User: What surface of the target, a peptide synthase from Pseudomonadota, does this antibody Fv cover?

Target: MKDKIKKIYSEELNYPALSEQDDFYDVGGHSLIMTKIRKRFISELNLNVPIDSLFRYLTVESLYNHIK

Starting Fv: VH: QVQLQQSGAELMKPGASVKISCKATGYTNLYYPMAWVKQRPGHGLEWIGEISLLNGNTNYNEKFKGKATFTADTSSNTAYMQLSSLTSEDSAVYYCARKDDYTGAMKYWGQGTTLTVSS VL: DIQMTQTTSSLSASLGDRVTISCRASQDVSDRLNWYQQKPDGTVKLLIYYASILVSGVPSRFSGSGSGTDYSLTISNLEQEDIATYFCQQYYSSPDTFGGGTKLEIK

This is the structural model for those sequences.
């Protein structure tokens, strides 16, 4: 699941070199991108993560650790 | 890596105007407001307001309306703050900071610009 | 405007100590509260956002807690590099407001 989350982040950020430790805002993230990421979490991964949780856990690693 | 570079220190006389610049480099801050913060010795930090580098929209702290005017040059990723009708109360260090659009956090700060207003 | 109050303006502690810096809002800010460190040279760093979330790369000895109107920054195992002034900031309601700061000194 972590690799699928990372793939969605890297694609929506247009940043293929994304690491799990990269902060979303450091690599060009903003609220419109996070909305698209959330939609893909629901449709592709069947994950209904609240938008506030996505902004609390701004790295793939921290988000995964929160939802696993 | 995002960096904010501010213009240099200013020594001004009362009644003058000054324009302070803040240039962003690294990832674009197209969707990130640029905030301006005032710090006088012993008085803490005051949020002056912010400007969108995307569309130039401004939000001013009411306390600073008429004192501060924000502009931006989106082609150079540079924000400007003009302070008018300077008094000794305007003597301070002024910071720009990039504000995250959802968390309100200011992770990247400029180095500060010292303004001294003396007669 | 929401007033942010840091009642302790100056604090002295020893290396290795645990210190807690308090921040009180004049009304509920619903965790829309950030903590900043300002070093003596004027450099400002974000430590904590959303009241309790540690910024990536900030040492784990820093932590944030609280809710509603009462928030705290805790520094465990105090180190020399922690000499700084610490500010809270609310962004729940415009204008953004900062606490008055707490200057931390190592004795």
């Amino acid at each position: 699941m972590k690799d699928k989350i990372k793939k969605i982040y890297s694609e929506e950020l247009n940043y293929p070199a994304l690491s799990e430790q990269d902060d979303f805002y450091d690599v060009g993230g903003h609220s419109l991108i996070m909305t698209k990421i959330r939609k893909r979490f629901i449709s592709e991964l069947n994950l209904n993560v609240p938008i506030d949780s996505l902004f609390r856990y701004l790295t793939v690693e921290s988000l995964y650790n929160h939802i696993k | 890596q995002v960096q904010l570079q501010q213009s240099g220190a200013e020594l001004m006389k009362p009644g003058a105007s000054v324009k302070i610049s803040c240039k962003a480099t690294g990832y674009t801050n197209l969707y990130y407001p640029m905030a301006w913060v005032k710090q006088r010795p012993g008085h803490g930090l005051e949020w002056i307001g912010e400007i969108s580098l995307l569309n130039g929209n401004t939000n001013y702290n009411e306390k600073f309306k008429g004192k501060a005017t924000f502009t931006a040059d989106t082609s150079s990723n540079t924000a400007y703050m003009q302070l008018s009708s300077l008094t000794s109360e305007d003597s301070a260090v002024y910071y720009c900071a990039r504000k995250d659009d959802y968390t309100g956090a200011m992770k990247y700060w400029g180095q500060g610009t010292t303004l001294t207003v003396s007669s | 405007d929401i007033q942010m109050t840091q009642t302790t303006s100056s604090l002295s502690a020893s290396l290795g100590d645990r210190v807690t810096i308090s921040c009180r809002a004049s009304q509920d800010v619903s965790d829309r509260l950030n903590w900043y460190q300002q070093k003596p040279d004027g450099t400002v760093k974000l430590l904590i956002y959303y009241a309790s979330i540690l910024v990536s790369g900030v040492p784990s000895r820093f932590s944030g807690s609280g809710s509603g109107t009462d928030y705290s920054l805790t520094i465990s195992n105090l180190e020399q590099e922690d000499i700084a002034t610490y500010f809270c900031q609310q962004y729940y309601s415009s204008p953004d407001t900062f606490g008055g700061g707490t200057k931390l000194e190592i004795k």

Expert: It covers two neighboring patches. VH lies over target Tyr25 to Leu32, and its CDR-H3 reaches across to target Asp52 and Phe55. VL gathers around target Arg56, Tyr57 and Leu58. Numbering runs sequentially along each chain, without an antibody scheme. All structures and binding effects here are computed, not measured.

User: How is binding affected by VH D100F?

Expert: Negatively, and the predicted loss is large. VH Asp100, in CDR-H3, rests against target Tyr25. Phenylalanine could in principle stack there, but the variant has no reliable binding pose, suggesting that the site needs a small or acidic residue.

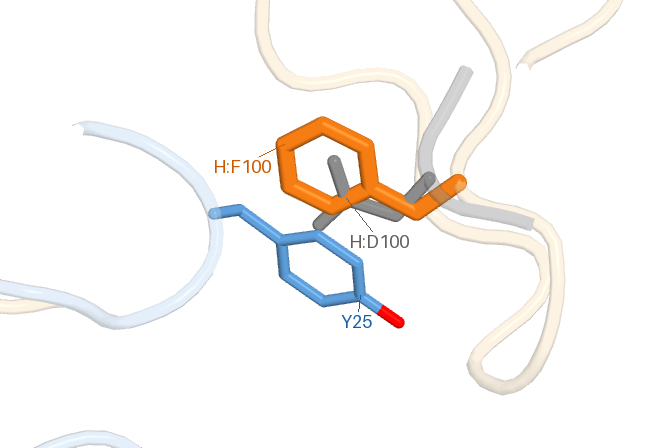
VH D100F beside target Tyr25, with the old side chain gray, the new one orange and target residues blue. Dashes in these pictures mark polar contacts in a single prediction; the text counts only contacts that most of the models share.

User: Does the Fv bind the target better with VL Y49H?

Expert: Yes, it is predicted to, and this becomes the working design. Like the tyrosine at this framework position, histidine hydrogen-bonds to the backbone of target Arg56 and lies against Arg56 and Leu58. The smaller ring may fit more comfortably, but the unchanged contacts don't explain the gain.

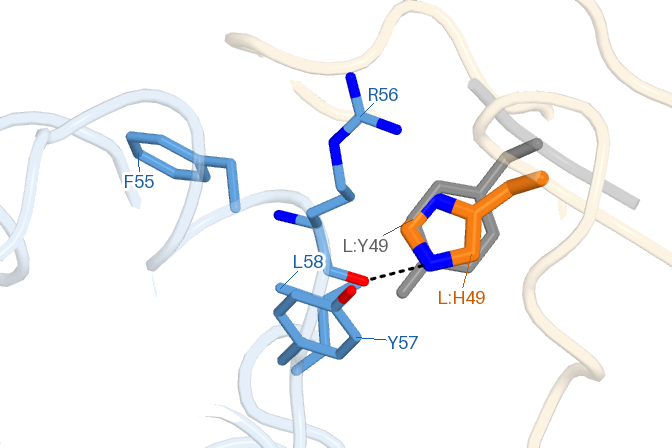
VL Y49H with target Phe55, Arg56, Tyr57 and Leu58.

User: Does the VH D100W/VL I53V variant bind less or more avidly than the working design?

Expert: Far less avidly, by prediction. VH Asp100 touches target Tyr25 and VL Ile53, in CDR-L2, touches target Tyr57, but the variant cannot be placed with confidence. The bulky tryptophan is suspect given VH D100F, though neither substitution is isolated.

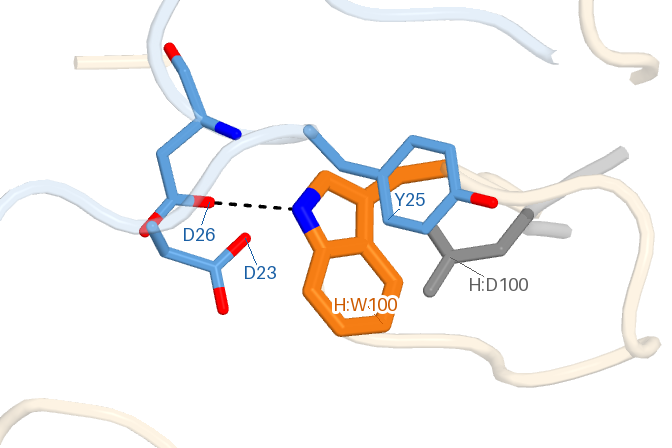
VH D100W with target Asp23, Tyr25 and Asp26.

User: Which direction does binding move with VH Y27F?

Expert: Sharply downward in the prediction. VH Tyr27, in CDR-H1, leans on target Val27 and Gly28. Phenylalanine lacks only the hydroxyl, yet the pose becomes uncertain. That hydroxyl shows no hydrogen bond to the target, so the contacts leave this unexplained.

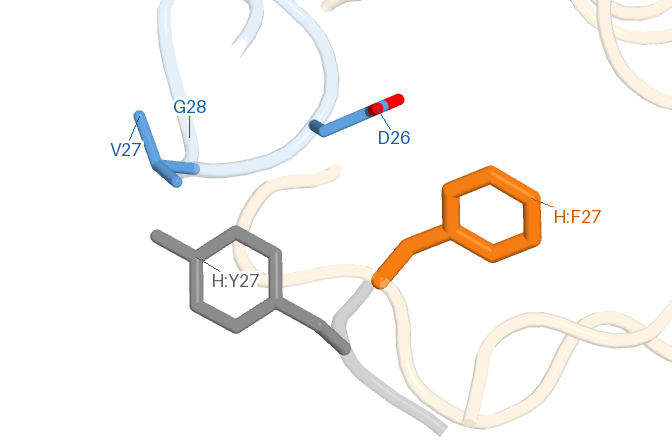
VH Y27F overlaid on the earlier pose, near target Asp26, Val27 and Gly28.

User: How is binding affected by VH Y102L/VL S56D?

Expert: Very negatively, as modelled, with no dependable pose. In CDR-H3, VH Tyr102 hydrogen-bonds to target Asp52, packs against Phe55 and has a backbone hydrogen bond to Tyr25. VL Ser56, in CDR-L2, only grazes target Gln21. Losing the tyrosine's ring and hydroxyl is a plausible cause, but the two effects can't be separated.

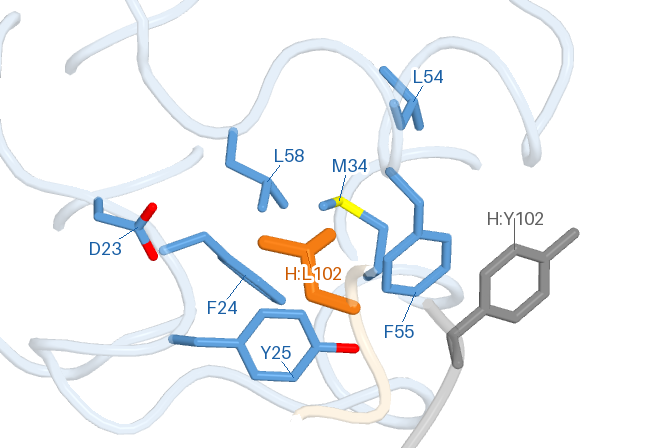
VH Y102L overlaid on the earlier pose, near target Tyr25, Met34 and Phe55.

User: Does the Fv bind better with VH D100R?

Expert: No, predicted binding is much worse. The short, acidic side chain against target Tyr25 becomes long and positive, and no convincing arrangement of the complex emerges. Arginine, like phenylalanine and tryptophan, both adds bulk and removes the negative charge, so either could be responsible.

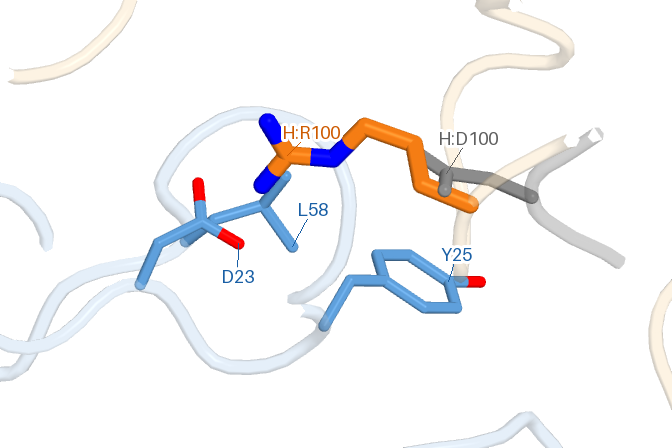
VH D100R overlaid on the earlier pose, near target Asp23, Tyr25 and Leu58.

User: Does the VL Y50W variant bind less or more avidly than the working design?

Expert: More avidly, by prediction, and the substitution joins VL Y49H in the working design. Just before the change, VL Tyr50 in CDR-L2 contacts target Asp52, Phe55 and Arg56 and hydrogen-bonds to Asp52. Tryptophan gives up that bond but touches all three, so its broader ring probably repays the loss through packing.

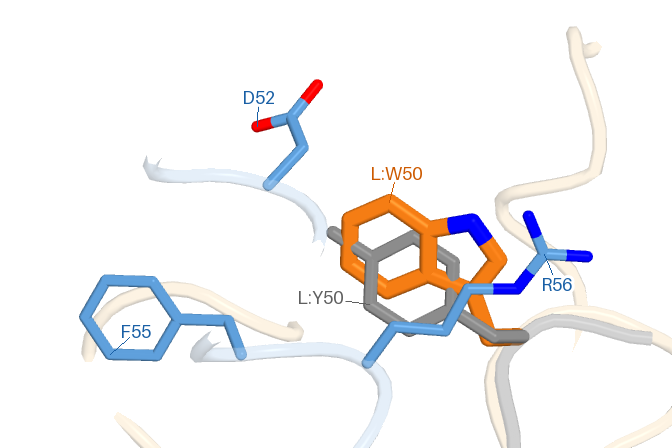
VL Y50W with target Asp52, Phe55 and Arg56.

User: Which direction does binding move with VH D101W?

Expert: Steeply downward, as computed. VH Asp101, in CDR-H3, sits against target His30 and Ser31 and hydrogen-bonds to Tyr25 and to both the side chain and backbone of Ser31. Tryptophan cannot accept hydrogen bonds as a carboxylate does and needs much more room, which may be why the variant has no trustworthy pose.

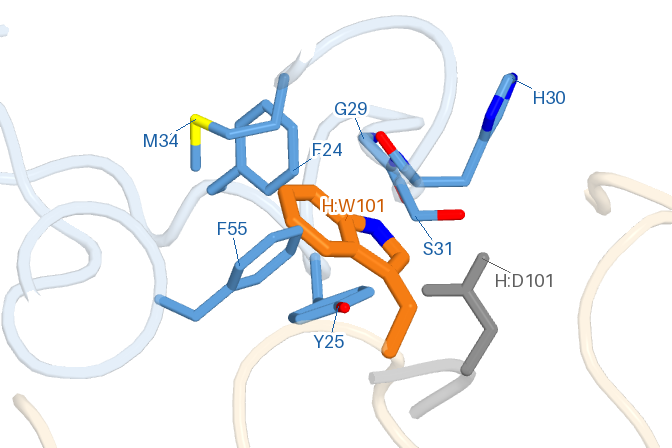
VH D101W overlaid on the earlier pose, near target Tyr25, His30 and Ser31.

User: How is binding affected by VL I53R?

Expert: It isn't, really, in the prediction, so the working design keeps isoleucine. Arginine lies along target Arg56 and Tyr57 as isoleucine does, presumably using the hydrocarbon part of its side chain. Nearby, VL His49 loses its hydrogen bond to the backbone of target Arg56, with no evident net cost.

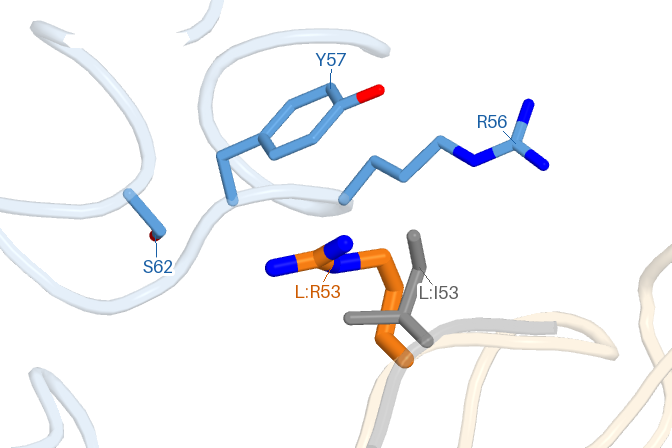
VL I53R with target Arg56, Tyr57 and Ser62.

User: Does the Fv bind better with VH D100F/VL I53R?

Expert: No, it is expected to bind far worse. Beforehand, VH Asp100 meets target Tyr25 and VL Ile53 meets target Arg56 and Tyr57; afterward, the complex is too uncertain to assign contacts. Since VL I53R alone is about neutral and VH D100F alone is very damaging, the phenylalanine is the likely cause.

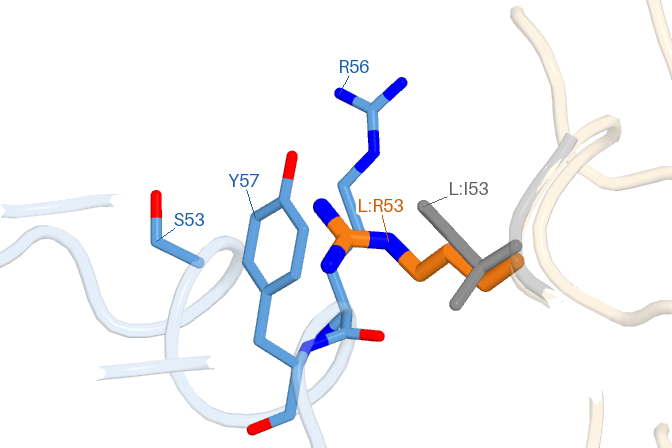
VL I53R overlaid on the earlier pose, near target Ser53, Arg56 and Tyr57.

User: Does the VH D101L variant bind less or more avidly than the working design?

Expert: Much less avidly, as modelled. Leucine is closer to aspartate in size and branching than tryptophan is, but it cannot keep the hydrogen bonds to target Tyr25 and Ser31, and the pose is again unreliable. Together, the two substitutions suggest that this site needs polar chemistry as well as a fitting shape.

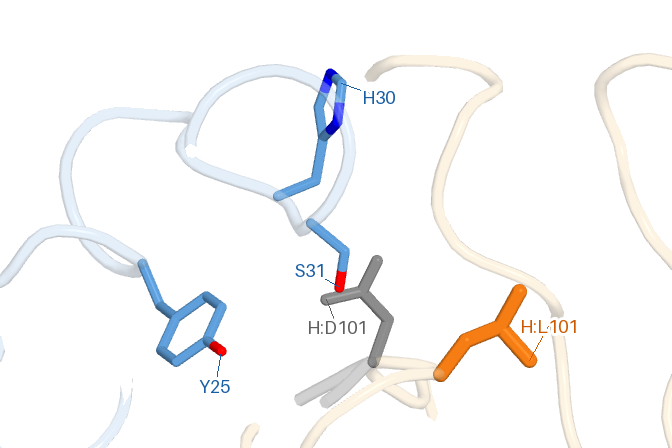
VH D101L with target Tyr25, His30 and Ser31.

User: Which direction does binding move with VL S52D/I53R?

Expert: Upward in the prediction, and both substitutions enter the working design. VL Ser52, in CDR-L2, has no consistent contact with the target, whereas aspartate forms a salt bridge with target Arg56. VL Arg53 keeps the packing against target Arg56 and Tyr57, and the backbone of VL Trp50 gains a hydrogen bond to that same arginine. As VL I53R alone changes little, the new salt bridge is a likely contributor, though the two substitutions may depend on each other.

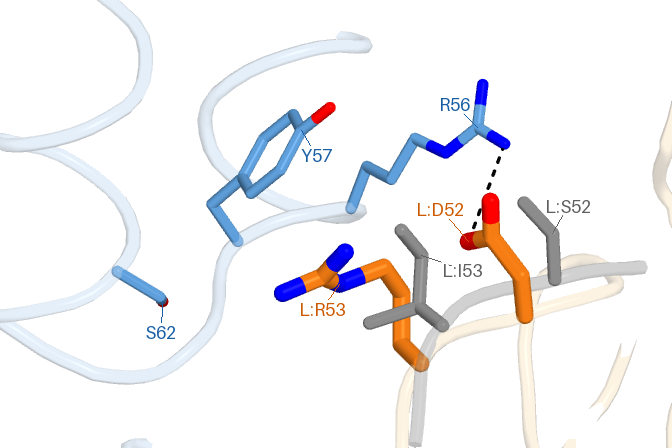
VL S52D/I53R with target Arg56, Tyr57 and Ser62.

User: How is binding affected by VH D100F in this working design?

Expert: Negatively again, with a large computed loss. Replacing the aspartate beside target Tyr25 leaves the Fv without a well-defined placement. The gains on the VL side apparently cannot make up for disturbing this part of CDR-H3.

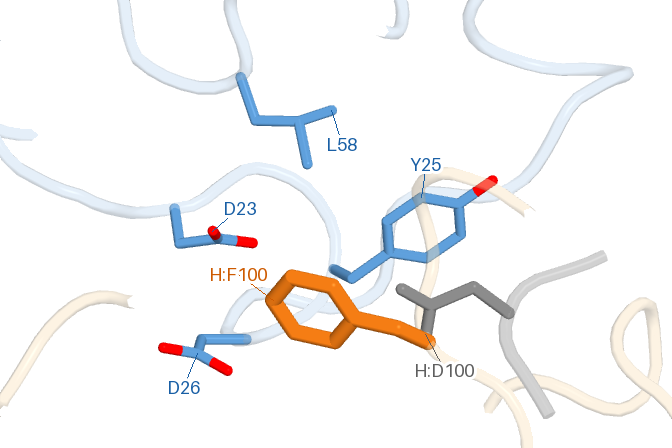
VH D100F overlaid on the earlier pose, near target Asp23, Tyr25, Asp26 and Leu58.

User: Does the Fv bind better with VH T103V?

Expert: No, far worse by prediction. VH Thr103, in CDR-H3, rests on target Phe55. Valine has nearly the same shape and might seem suited to an aromatic neighbor, yet it yields no credible pose. The threonine hydroxyl may help shape the loop, but the target contacts don't account for the loss.

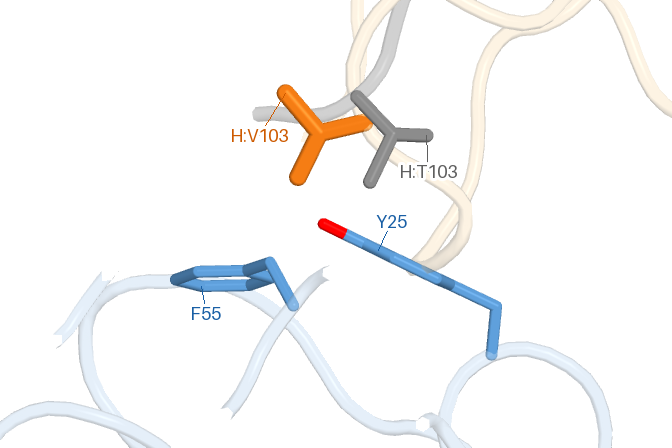
VH T103V overlaid on the earlier pose, near target Tyr25 and Phe55.

User: Does the VH K107S variant bind less or more avidly than the working design?

Expert: Far less avidly, as computed. VH Lys107, in CDR-H3, forms a salt bridge with target Asp26. Serine is short and uncharged, and the variant's placement becomes doubtful, which suggests that the charge pair helps anchor the loop.

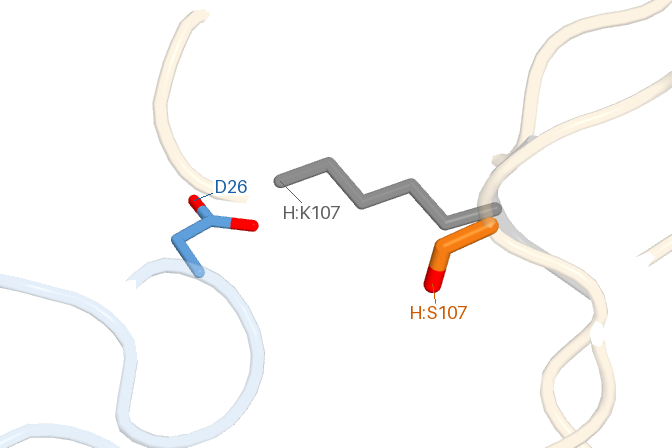
VH K107S overlaid on the earlier pose, near target Asp26.

User: Which direction does binding move with VH Y27R?

Expert: Nowhere much; predicted binding stays about flat, and the working design keeps tyrosine. VH Tyr27 now only brushes target Val27 and Gly28. Arginine instead hydrogen-bonds to the backbone of target Asp26, while VH Arg98 loses its bond to the backbone of target Tyr25, so gain and loss may cancel. Tyrosine and arginine both have a polar tip that phenylalanine lacks, which might matter, although VH Y27F belongs to an earlier working design.

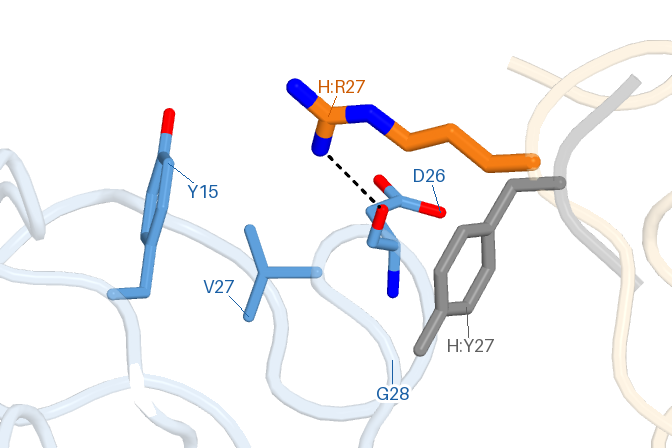
VH Y27R with target Tyr15, Asp26, Val27 and Gly28.

User: Which design is best overall?

Expert: It is the one with VL Y49H/Y50W/S52D/I53R and an unchanged VH. It is predicted to bind far better than the starting Fv, with moderate confidence in the modelled interface.

Final Fv: VH: QVQLQQSGAELMKPGASVKISCKATGYTNLYYPMAWVKQRPGHGLEWIGEISLLNGNTNYNEKFKGKATFTADTSSNTAYMQLSSLTSEDSAVYYCARKDDYTGAMKYWGQGTTLTVSS VL: DIQMTQTTSSLSASLGDRVTISCRASQDVSDRLNWYQQKPDGTVKLLIHWADRLVSGVPSRFSGSGSGTDYSLTISNLEQEDIATYFCQQYYSSPDTFGGGTKLEIK

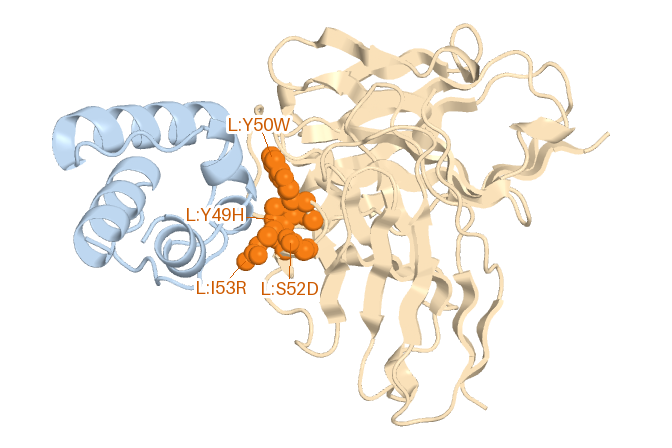
The whole final complex, with the target pale blue, the Fv pale orange and the side chains that differ from the start as orange spheres.

User: What does this target want from a binder?

Expert: The predictions favor keeping CDR-H3 intact. That means a small acidic residue at VH 100 against target Tyr25, and a carboxylate at VH 101 to hydrogen-bond with target Tyr25 and Ser31. They also favor VH Thr103 against target Phe55, a positive charge at VH 107 for target Asp26, and probably VH Tyr102 for target Asp52 and Phe55.

The predicted gains lie around target Arg56. There the preferred arrangement is histidine at VL 49, a broad aromatic ring at VL 50, and aspartate at VL 52 alongside arginine at VL 53. VL Asp31 and Asp52 then both pair with target Arg56, while VL Arg32 pairs with target Asp52.

The predictions argue against bulky aromatic or positive residues at VH 100, hydrophobic residues at VH 101, and removing the charge at VH 107. They also caution against treating a hydroxyl as expendable, since VH Y27F and VH T103V look conservative yet each carries a large predicted loss.